A protein surface that mixes charged side chains with glycines and alanines poses two chemical problems. The charges need partners to compensate for the water they lose on binding, while the small residues offer little to grip except backbone. Our example, a DUF4219 domain-containing protein from Peronospora matthiolae, presents such a surface on its helices and loops, and the binder is an antibody Fv. All structures and outcomes here come from a prediction model, with nothing measured in an assay.

Target sequence: MSPKNDSGFKVEPFDGSNYGLWSYKMKMYLMSKGLWGAIAGDETTSAAKEQQAHAAIVLNLRDSQLMHVIDSATAREAWGRLARFHHSHDMANRLC

Starting design: VH: QVQLVQSGAEVKKPGSSVKVSCKSSGGSISKRAFSWVRQAPGQGLDWMGGIDLLYDTIAYAQKFQGRVTISADIFSNTAYMELNSLTSEDTAVYFCARDRGNNGIPAMGVWGQGTTVTVSS VL: QSALTQPPAVSGTPGQRVTISCSGSDSNIGDMYVNWYQQFPGTAPKLLIYSNNKRPSVVPDRFSGSKSGTSASLAISGLQSEDEAEYYCAAWDIYLQEAVFGGGTQLTVL

Co-folded model of the target and the binder:
Amino acid sequence: MSPKNDSGFKVEPFDGSNYGLWSYKMKMYLMSKGLWGAIAGDETTSAAKEQQAHAAIVLNLRDSQLMHVIDSATAREAWGRLARFHHSHDMANRLC
Amino acid sequence: QVQLVQSGAEVKKPGSSVKVSCKSSGGSISKRAFSWVRQAPGQGLDWMGGIDLLYDTIAYAQKFQGRVTISADIFSNTAYMELNSLTSEDTAVYFCARDRGNNGIPAMGVWGQGTTVTVSS
Amino acid sequence: QSALTQPPAVSGTPGQRVTISCSGSDSNIGDMYVNWYQQFPGTAPKLLIYSNNKRPSVVPDRFSGSKSGTSASLAISGLQSEDEAEYYCAAWDIYLQEAVFGGGTQLTVL
């Protein structure tokens, strides 16, 4: 594989701000790498792709966000914990 | 050809527990995911929870959290669901189902025949 | 109340094309793949469609699935009397961390 395939596409690490934008970009990144199926429920996802998706999400988190997912076993579990935490907090903030 | 064979029908009193077994034949349960789904008479499908034997995780629907225990025994090739504190509202057919693939994502491709549990005084 | 909303009943005549809708939210159908199940009375459900639009090899190609936004659709072309059954959509809900089913749609073939 050429090193060029990895060099030009980045998602800024998530620090807890603007979850909607970060999650959209991260979804697009995972789709571009053929990894989104691990979250979305593609039964043909290999163990290797599952591990790659999980690592991609976790390594794109600043330490403050990592604690929400540190013991997640799968990419889908990690994604869900972030979604639940930030959806609930976003809803509460909007009401204020 | 993978088949899931469930334990037989049960009649239970309110307040008791039931444990339903789901034995796989034609394939190992190792690294597979199983779901438990129930259906009350005349009602729709209700996901209770599932176990992922590849990643060693368990998930429970919020409705059943605290009353349901899902487990598996690789040596007997059998998955289990135990539901406690039964009421008449738990009268239903209980299905086990296995994923199509081996990554624990719930596309329930293989189903057991169902186990009728009747809860009455 | 089901997390996914389906019409309780649809009907058609043999040879007709019918559709069954399934409405959800961003946390389920929006982000997650949709599966469809067929159930005849007194039997276990059978997987009909997975990953939005894929068919197991034993399912005829007159069954098709699609999704747009937070809604999914099952289409049955060339309707046959043996298609009379209950149909359920299902998806993982990423917020709830559980699988959710639609309430079911009874298809009647007239």

Numbering is sequential along each chain. Binder residues are marked VH or VL, and unmarked residues belong to the target. Initially, the VH CDR-H3 and VL CDR-L1 loops meet the target loop from Gly41 to Glu43, while CDR-L3 lies along the helix from Arg76 to His87. Each step alters the working design, the best so far, and is judged against it.

We begin with VL M32A and VL Y95R, which give a large predicted loss. VL Met32, in CDR-L1, packs against Ile39 and Ala40, and VL Tyr95, in CDR-L3, against Arg84 and His87. The variant has no reliable pose. Alanine may give up needed nonpolar surface, and arginine may be repelled by Arg84, but we cannot separate the two effects.

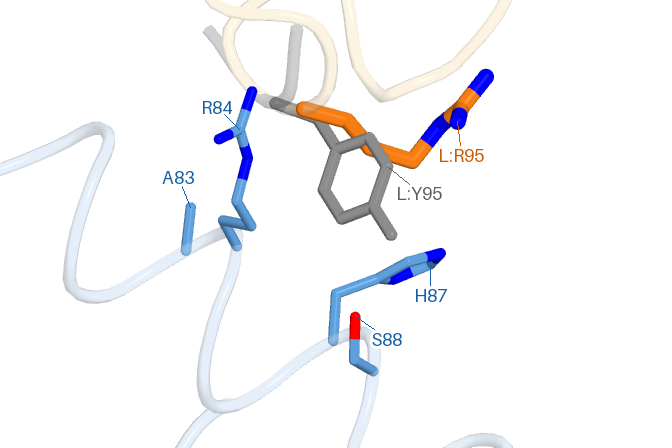
VL Y95R near Arg84 and His87, overlaid on the earlier pose, with the old side chain gray, the new one orange and target residues blue. In every panel, a dashed line is a polar contact in that particular model; the description keeps to bonds found in a majority of the models.

Next, VH T57N with VH R100Q comes out far behind in the prediction. VH Thr57, in CDR-H2, only grazes Ala73 and Glu77, whereas VH Arg100, in CDR-H3, rests against Glu43. No dependable pose emerges. Removing a positive charge beside that glutamate is the likelier cause, though unproven.

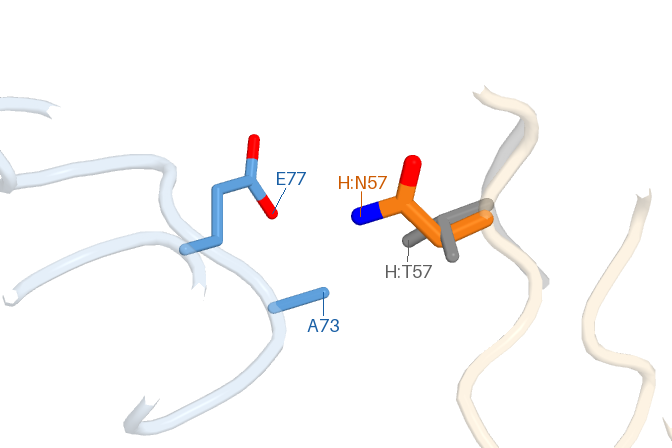
VH T57N near Ala73 and Glu77, overlaid on the earlier pose.

VH P106A and VL Y33F bring a predicted gain, and both enter the working design. In CDR-H3, the proline scarcely reaches Arg76, while the alanine packs against Gly41. VH Ile105 loses Gly41, and VH Asn103 loses a hydrogen bond to the Thr45 backbone. In CDR-L1, phenylalanine keeps tyrosine's backbone hydrogen bond with Ala40 and its packing from Ala40 to Asp42, so the hydroxyl seems dispensable. Either change could supply the benefit.

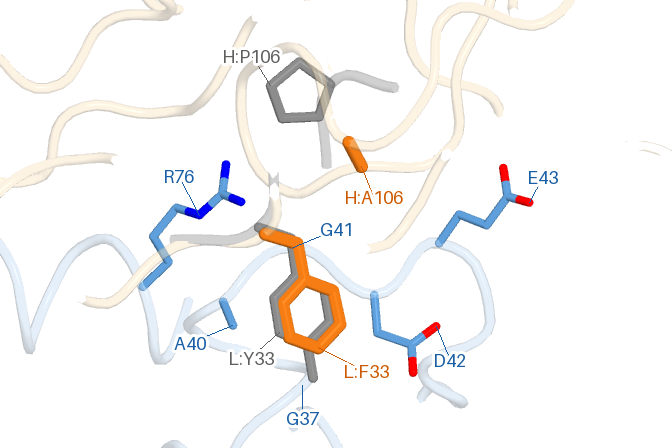
VL Y33F and VH P106A, with Ala40, Gly41, Asp42, Glu43 and Arg76.

With VH N103Y and VL I94W, the design comes out behind in the prediction. VH Asn103 now only brushes Arg76, whereas tyrosine reaches Thr45 and Glu50 and bonds backbone to backbone with Thr45. VL Ile94 sits on Trp79 and Gly80; tryptophan leaves Trp79 and extends toward Ala83, Arg84 and His87. Although VH Asn102 gains contacts too, VL Asp31 loses Trp36 and its salt bridge with Lys27. The larger rings may shift the binder at the expense of existing contacts.

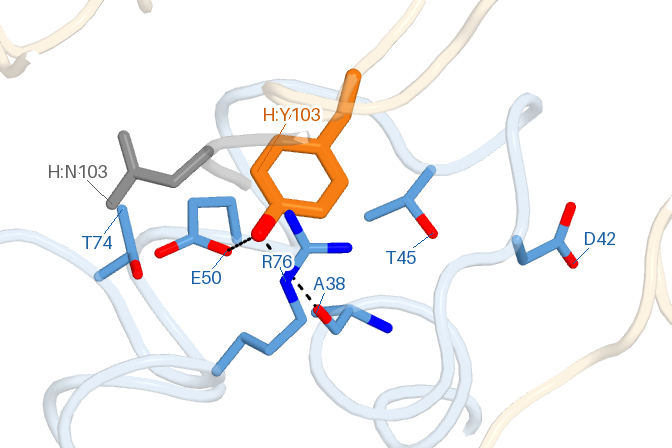
VH N103Y near Thr45, Glu50 and Arg76, with the old binder overlaid on the new pose.

A large predicted loss follows VL M32W and VL L96Y. The methionine lies on Ile39 and Ala40, and the leucine's backbone hydrogen bonds to Arg84. The variant cannot be placed with confidence, perhaps because one or both rigid rings fit poorly where aliphatic side chains sat.

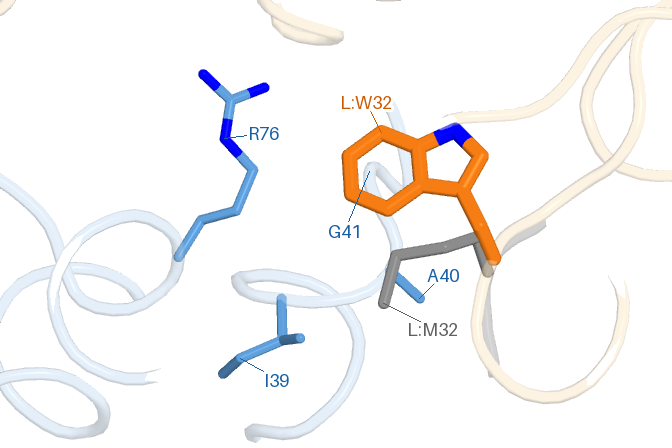
VL M32W beside Ile39, Ala40 and Gly41.

The step combining VL Y95T and VL L96I yields a predicted loss. Threonine retains the backbone bond to Arg84 and packs against it, but gives up tyrosine's contacts with Ala83 and His87. Isoleucine loses leucine's backbone bond to Arg84, and VL Gln97 also slips off that arginine. Shorter reach could be responsible, as could adjacent beta-branched residues constraining the loop.

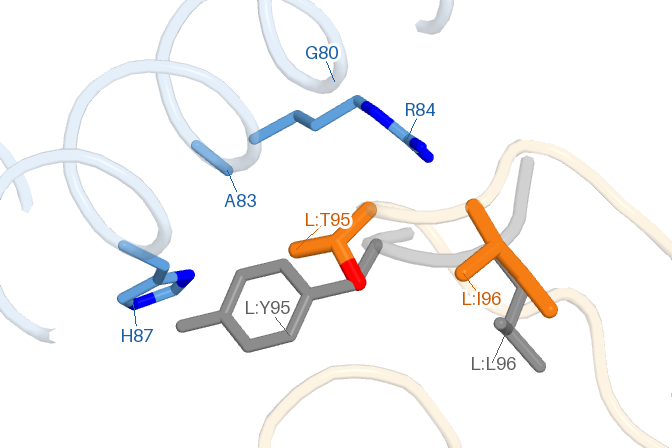
VL Y95T and VL L96I, with Ala83, Arg84 and His87.

VH I105T together with VL Y50V comes out ahead in the prediction, and both are kept. The CDR-H3 isoleucine has no stable target contact at this stage, while threonine packs against Gly41. The framework valine touches Glu43, as tyrosine did, and VL Asp31 loses a backbone bond to Trp36. Smaller side chains may let the target loop settle closer, though neither change can claim sole credit.

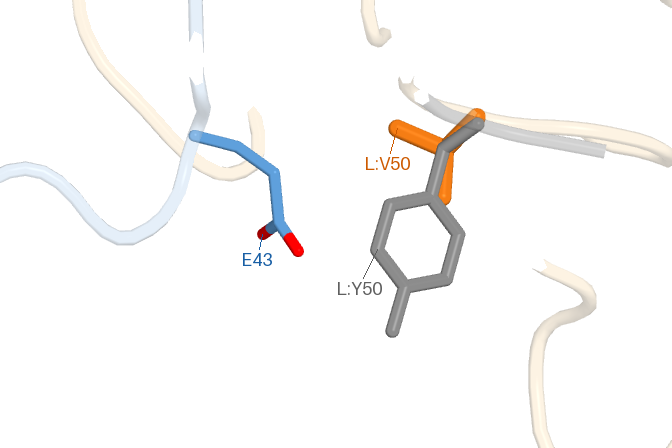
VL Y50V beside Glu43.

Pairing VH R100Q with VL S51D produces a large predicted loss. VH Arg100 by now forms a salt bridge with Glu43, and VL Ser51, in CDR-L2, skims Gly41 through Glu43. The pose becomes uncertain. Removing a positive charge and adding a negative one should both be unfavorable beside Asp42 and Glu43.

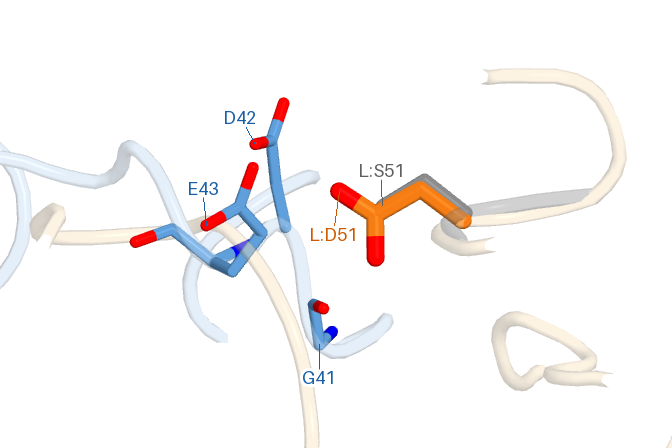
VL S51D near Gly41, Asp42 and Glu43, overlaid on the earlier pose.

On its own, VH Y55V comes out behind in the prediction. The CDR-H2 tyrosine spans Glu50 and Thr74, while valine touches only Thr74. Because this change is isolated, we can reasonably infer that the tyrosine's reach matters.

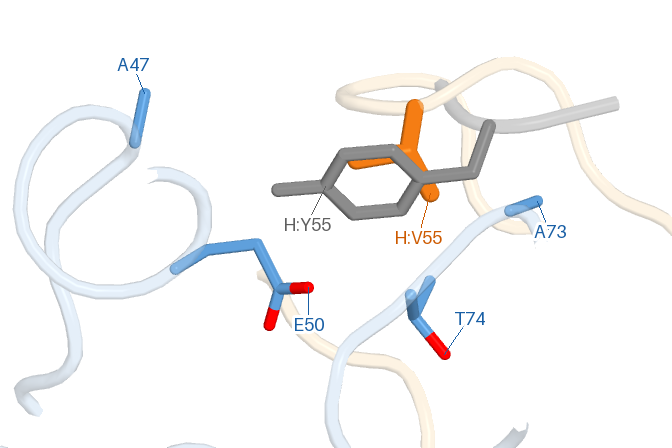
VH Y55V, with Glu50 and Thr74.

VH A106V gives a predicted gain and is carried forward. Neither alanine nor valine holds a steady target contact here, so direct packing does not explain it. Neighboring VH Thr105 gains Glu43, while VL Gln97 loses its packing on Arg84. Valine may act indirectly, by shaping CDR-H3.

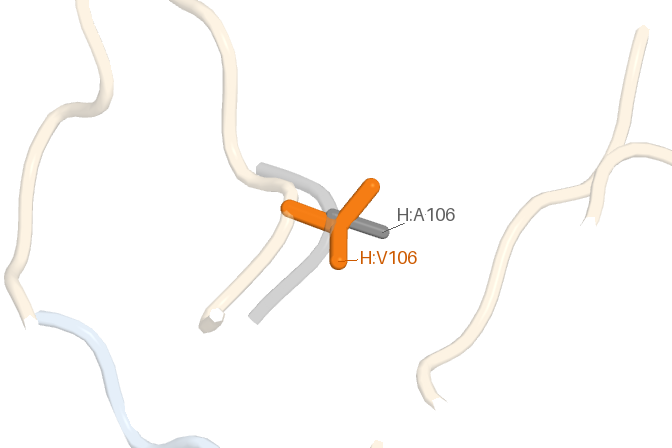
VH A106V, with no target residue near enough to show.

VH G109D with VL Q97D leaves the prediction essentially level, and neither is adopted. VH position 109, in CDR-H3, makes no lasting target contact either way. VL Gln97 grazes Glu77, Gly80 and Arg84, whereas aspartate forms a salt bridge with Arg84. Meanwhile, a backbone bond to that arginine passes from VL Tyr95 to VL Ile94, so Arg84 may largely be rearranging its partners.

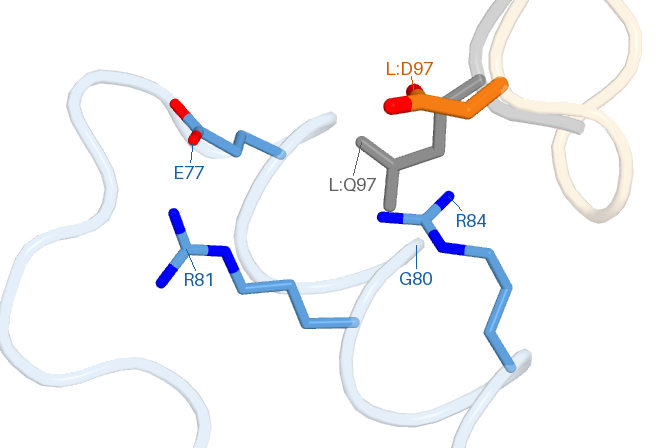
VL Q97D near Glu77, Gly80 and Arg84.

The single change VH A107G causes a large predicted loss. This CDR-H3 alanine packs against Glu43, and with glycine no convincing pose is found. Deleting one methyl group removes packing surface and frees the backbone, either of which could unsettle the fit.

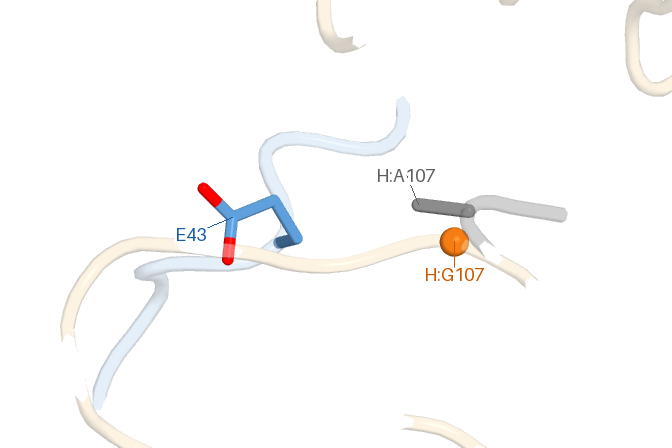
VH A107G beside Glu43, overlaid on the earlier pose.

Under VH N103S and VL Y95M, the prediction is about even, and the working design stands. The asparagine's faint contacts with Ala38 and Glu50 vanish with serine. Methionine loses tyrosine's hydrogen bond to His87, but covers Ala83, Arg84 and His87 and keeps the backbone bond to Arg84. Set beside the threonine variant, this suggests that reach matters more here than a ring.

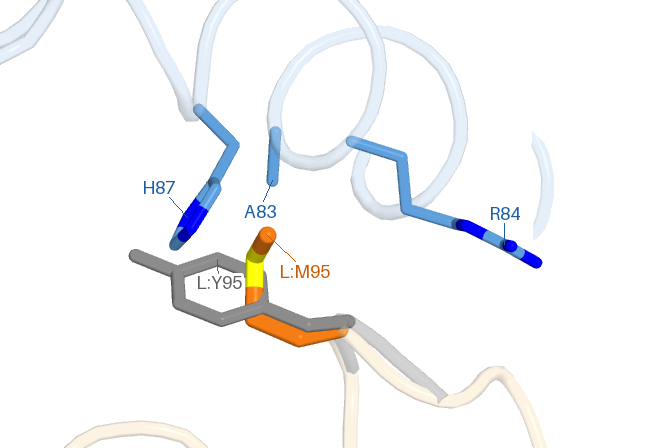
VL Y95M against Ala83, Arg84 and His87.

VH T57W plus VH A107R comes out far behind in the prediction. Tryptophan packs on Ala73, which threonine only brushed, and arginine adds a salt bridge with Glu43 where alanine simply packed. However, VH Arg100 loses Glu43 altogether and VH Thr105 loses Gly41. The new arginine appears to displace the old one, though the tryptophan may share responsibility.

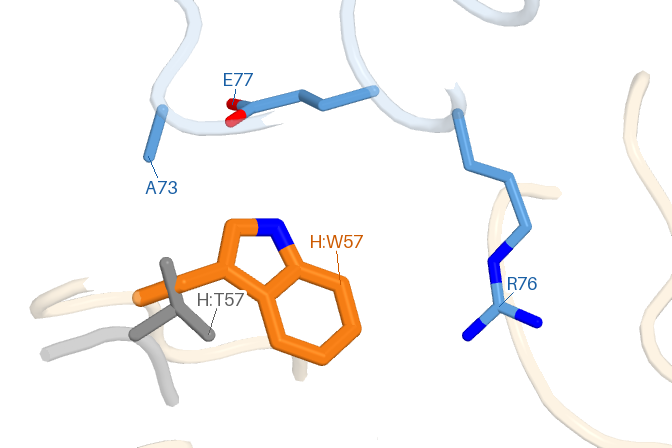
VH T57W near Ala73, Arg76 and Glu77.

Taken alone, VL Q97D makes no real difference to the prediction and is set aside. A glancing contact again becomes a salt bridge with Arg84, and the backbone bond again moves from VL Tyr95 to VL Ile94. The cost of stripping water from the charges may offset their attraction.

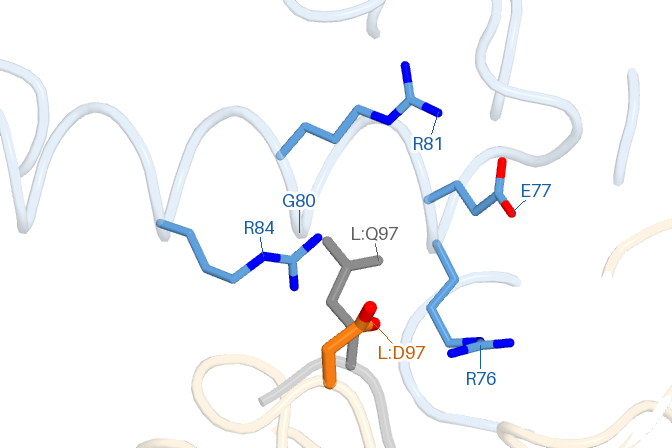
VL Q97D, with Glu77, Gly80, Arg81 and Arg84.

For VH T105H with VL D31F, the result is a large predicted loss. The threonine fits against Gly41 and Glu43, while the CDR-L1 aspartate pairs with Lys27 and touches Trp36. The variant lacks a trustworthy pose. Histidine may crowd the loop, and phenylalanine cannot replace the salt bridge.

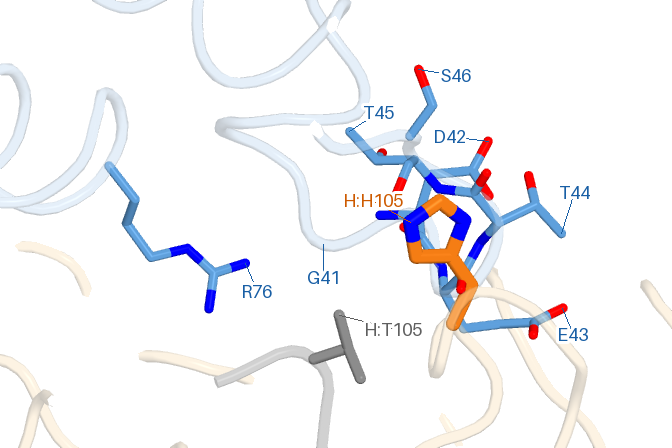
VH T105H near Gly41, Asp42 and Glu43, overlaid on the earlier pose.

VH G109D by itself is neutral in the prediction and is not retained. Neither residue engages the target steadily, and added packing of VL Tyr95 on Arg84 brings no evident benefit.

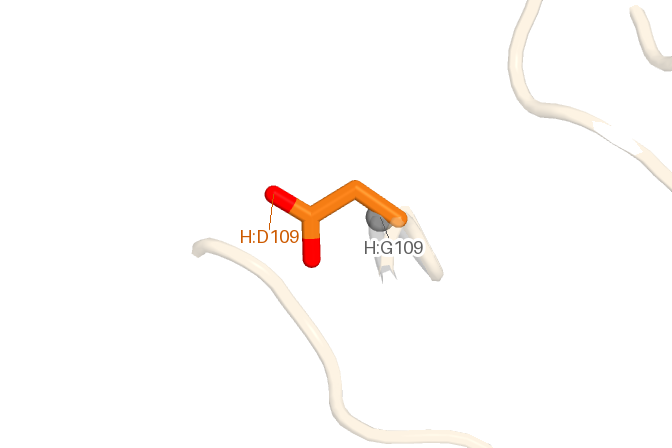
VH G109D, with no target residue within drawing range.

The best design therefore carries VH I105T, VH P106V, VL Y33F and VL Y50V. It comes out far ahead of the start in the prediction, with a confidently modelled interface.

Final design: VH: QVQLVQSGAEVKKPGSSVKVSCKSSGGSISKRAFSWVRQAPGQGLDWMGGIDLLYDTIAYAQKFQGRVTISADIFSNTAYMELNSLTSEDTAVYFCARDRGNNGTVAMGVWGQGTTVTVSS VL: QSALTQPPAVSGTPGQRVTISCSGSDSNIGDMFVNWYQQFPGTAPKLLIVSNNKRPSVVPDRFSGSKSGTSASLAISGLQSEDEAEYYCAAWDIYLQEAVFGGGTQLTVL

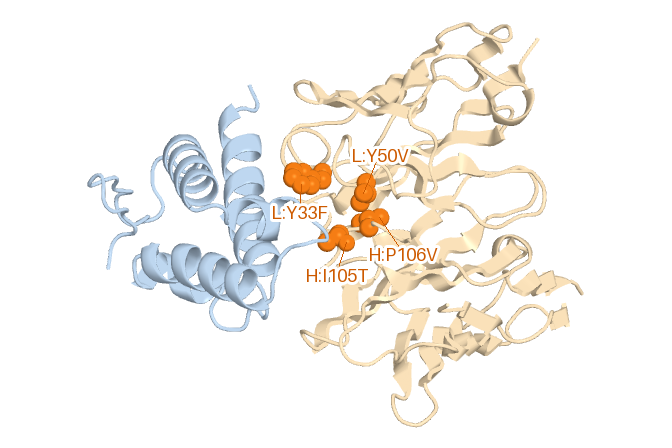
The final complex, with the target pale blue, the binder pale orange and side chains that differ from the start as orange spheres.

What, then, does this target want? Around Gly41 to Glu43, the predictions favor one positive partner, VH Arg100, among compact side chains: VH Thr105, VH Ala107 and VL Val50, with VH Val106 apparently supporting the loop. They favor an aromatic ring at VL 33 lying over Ala40 to Asp42, and the reach of VH Tyr55 across Glu50 and Thr74. Along the helix, VL Trp92 meets Arg76, VL Ile94 covers Trp79 and Gly80, and VL 95 suits a long, uncharged side chain reaching His87. VL Asp31 against Lys27 and VL Met32 on Ile39 and Ala40 also look worth keeping, although the evidence for them, as for VH Arg100, comes from paired changes.

The predictions discourage glycine at VH 107 and valine at VH 55. Less certainly, they argue against extra acid near Asp42 and Glu43, a second arginine competing for Glu43, and bulky rings in place of smaller contact residues. An added salt bridge or contact is no guarantee of a predicted gain, so always check what it displaces.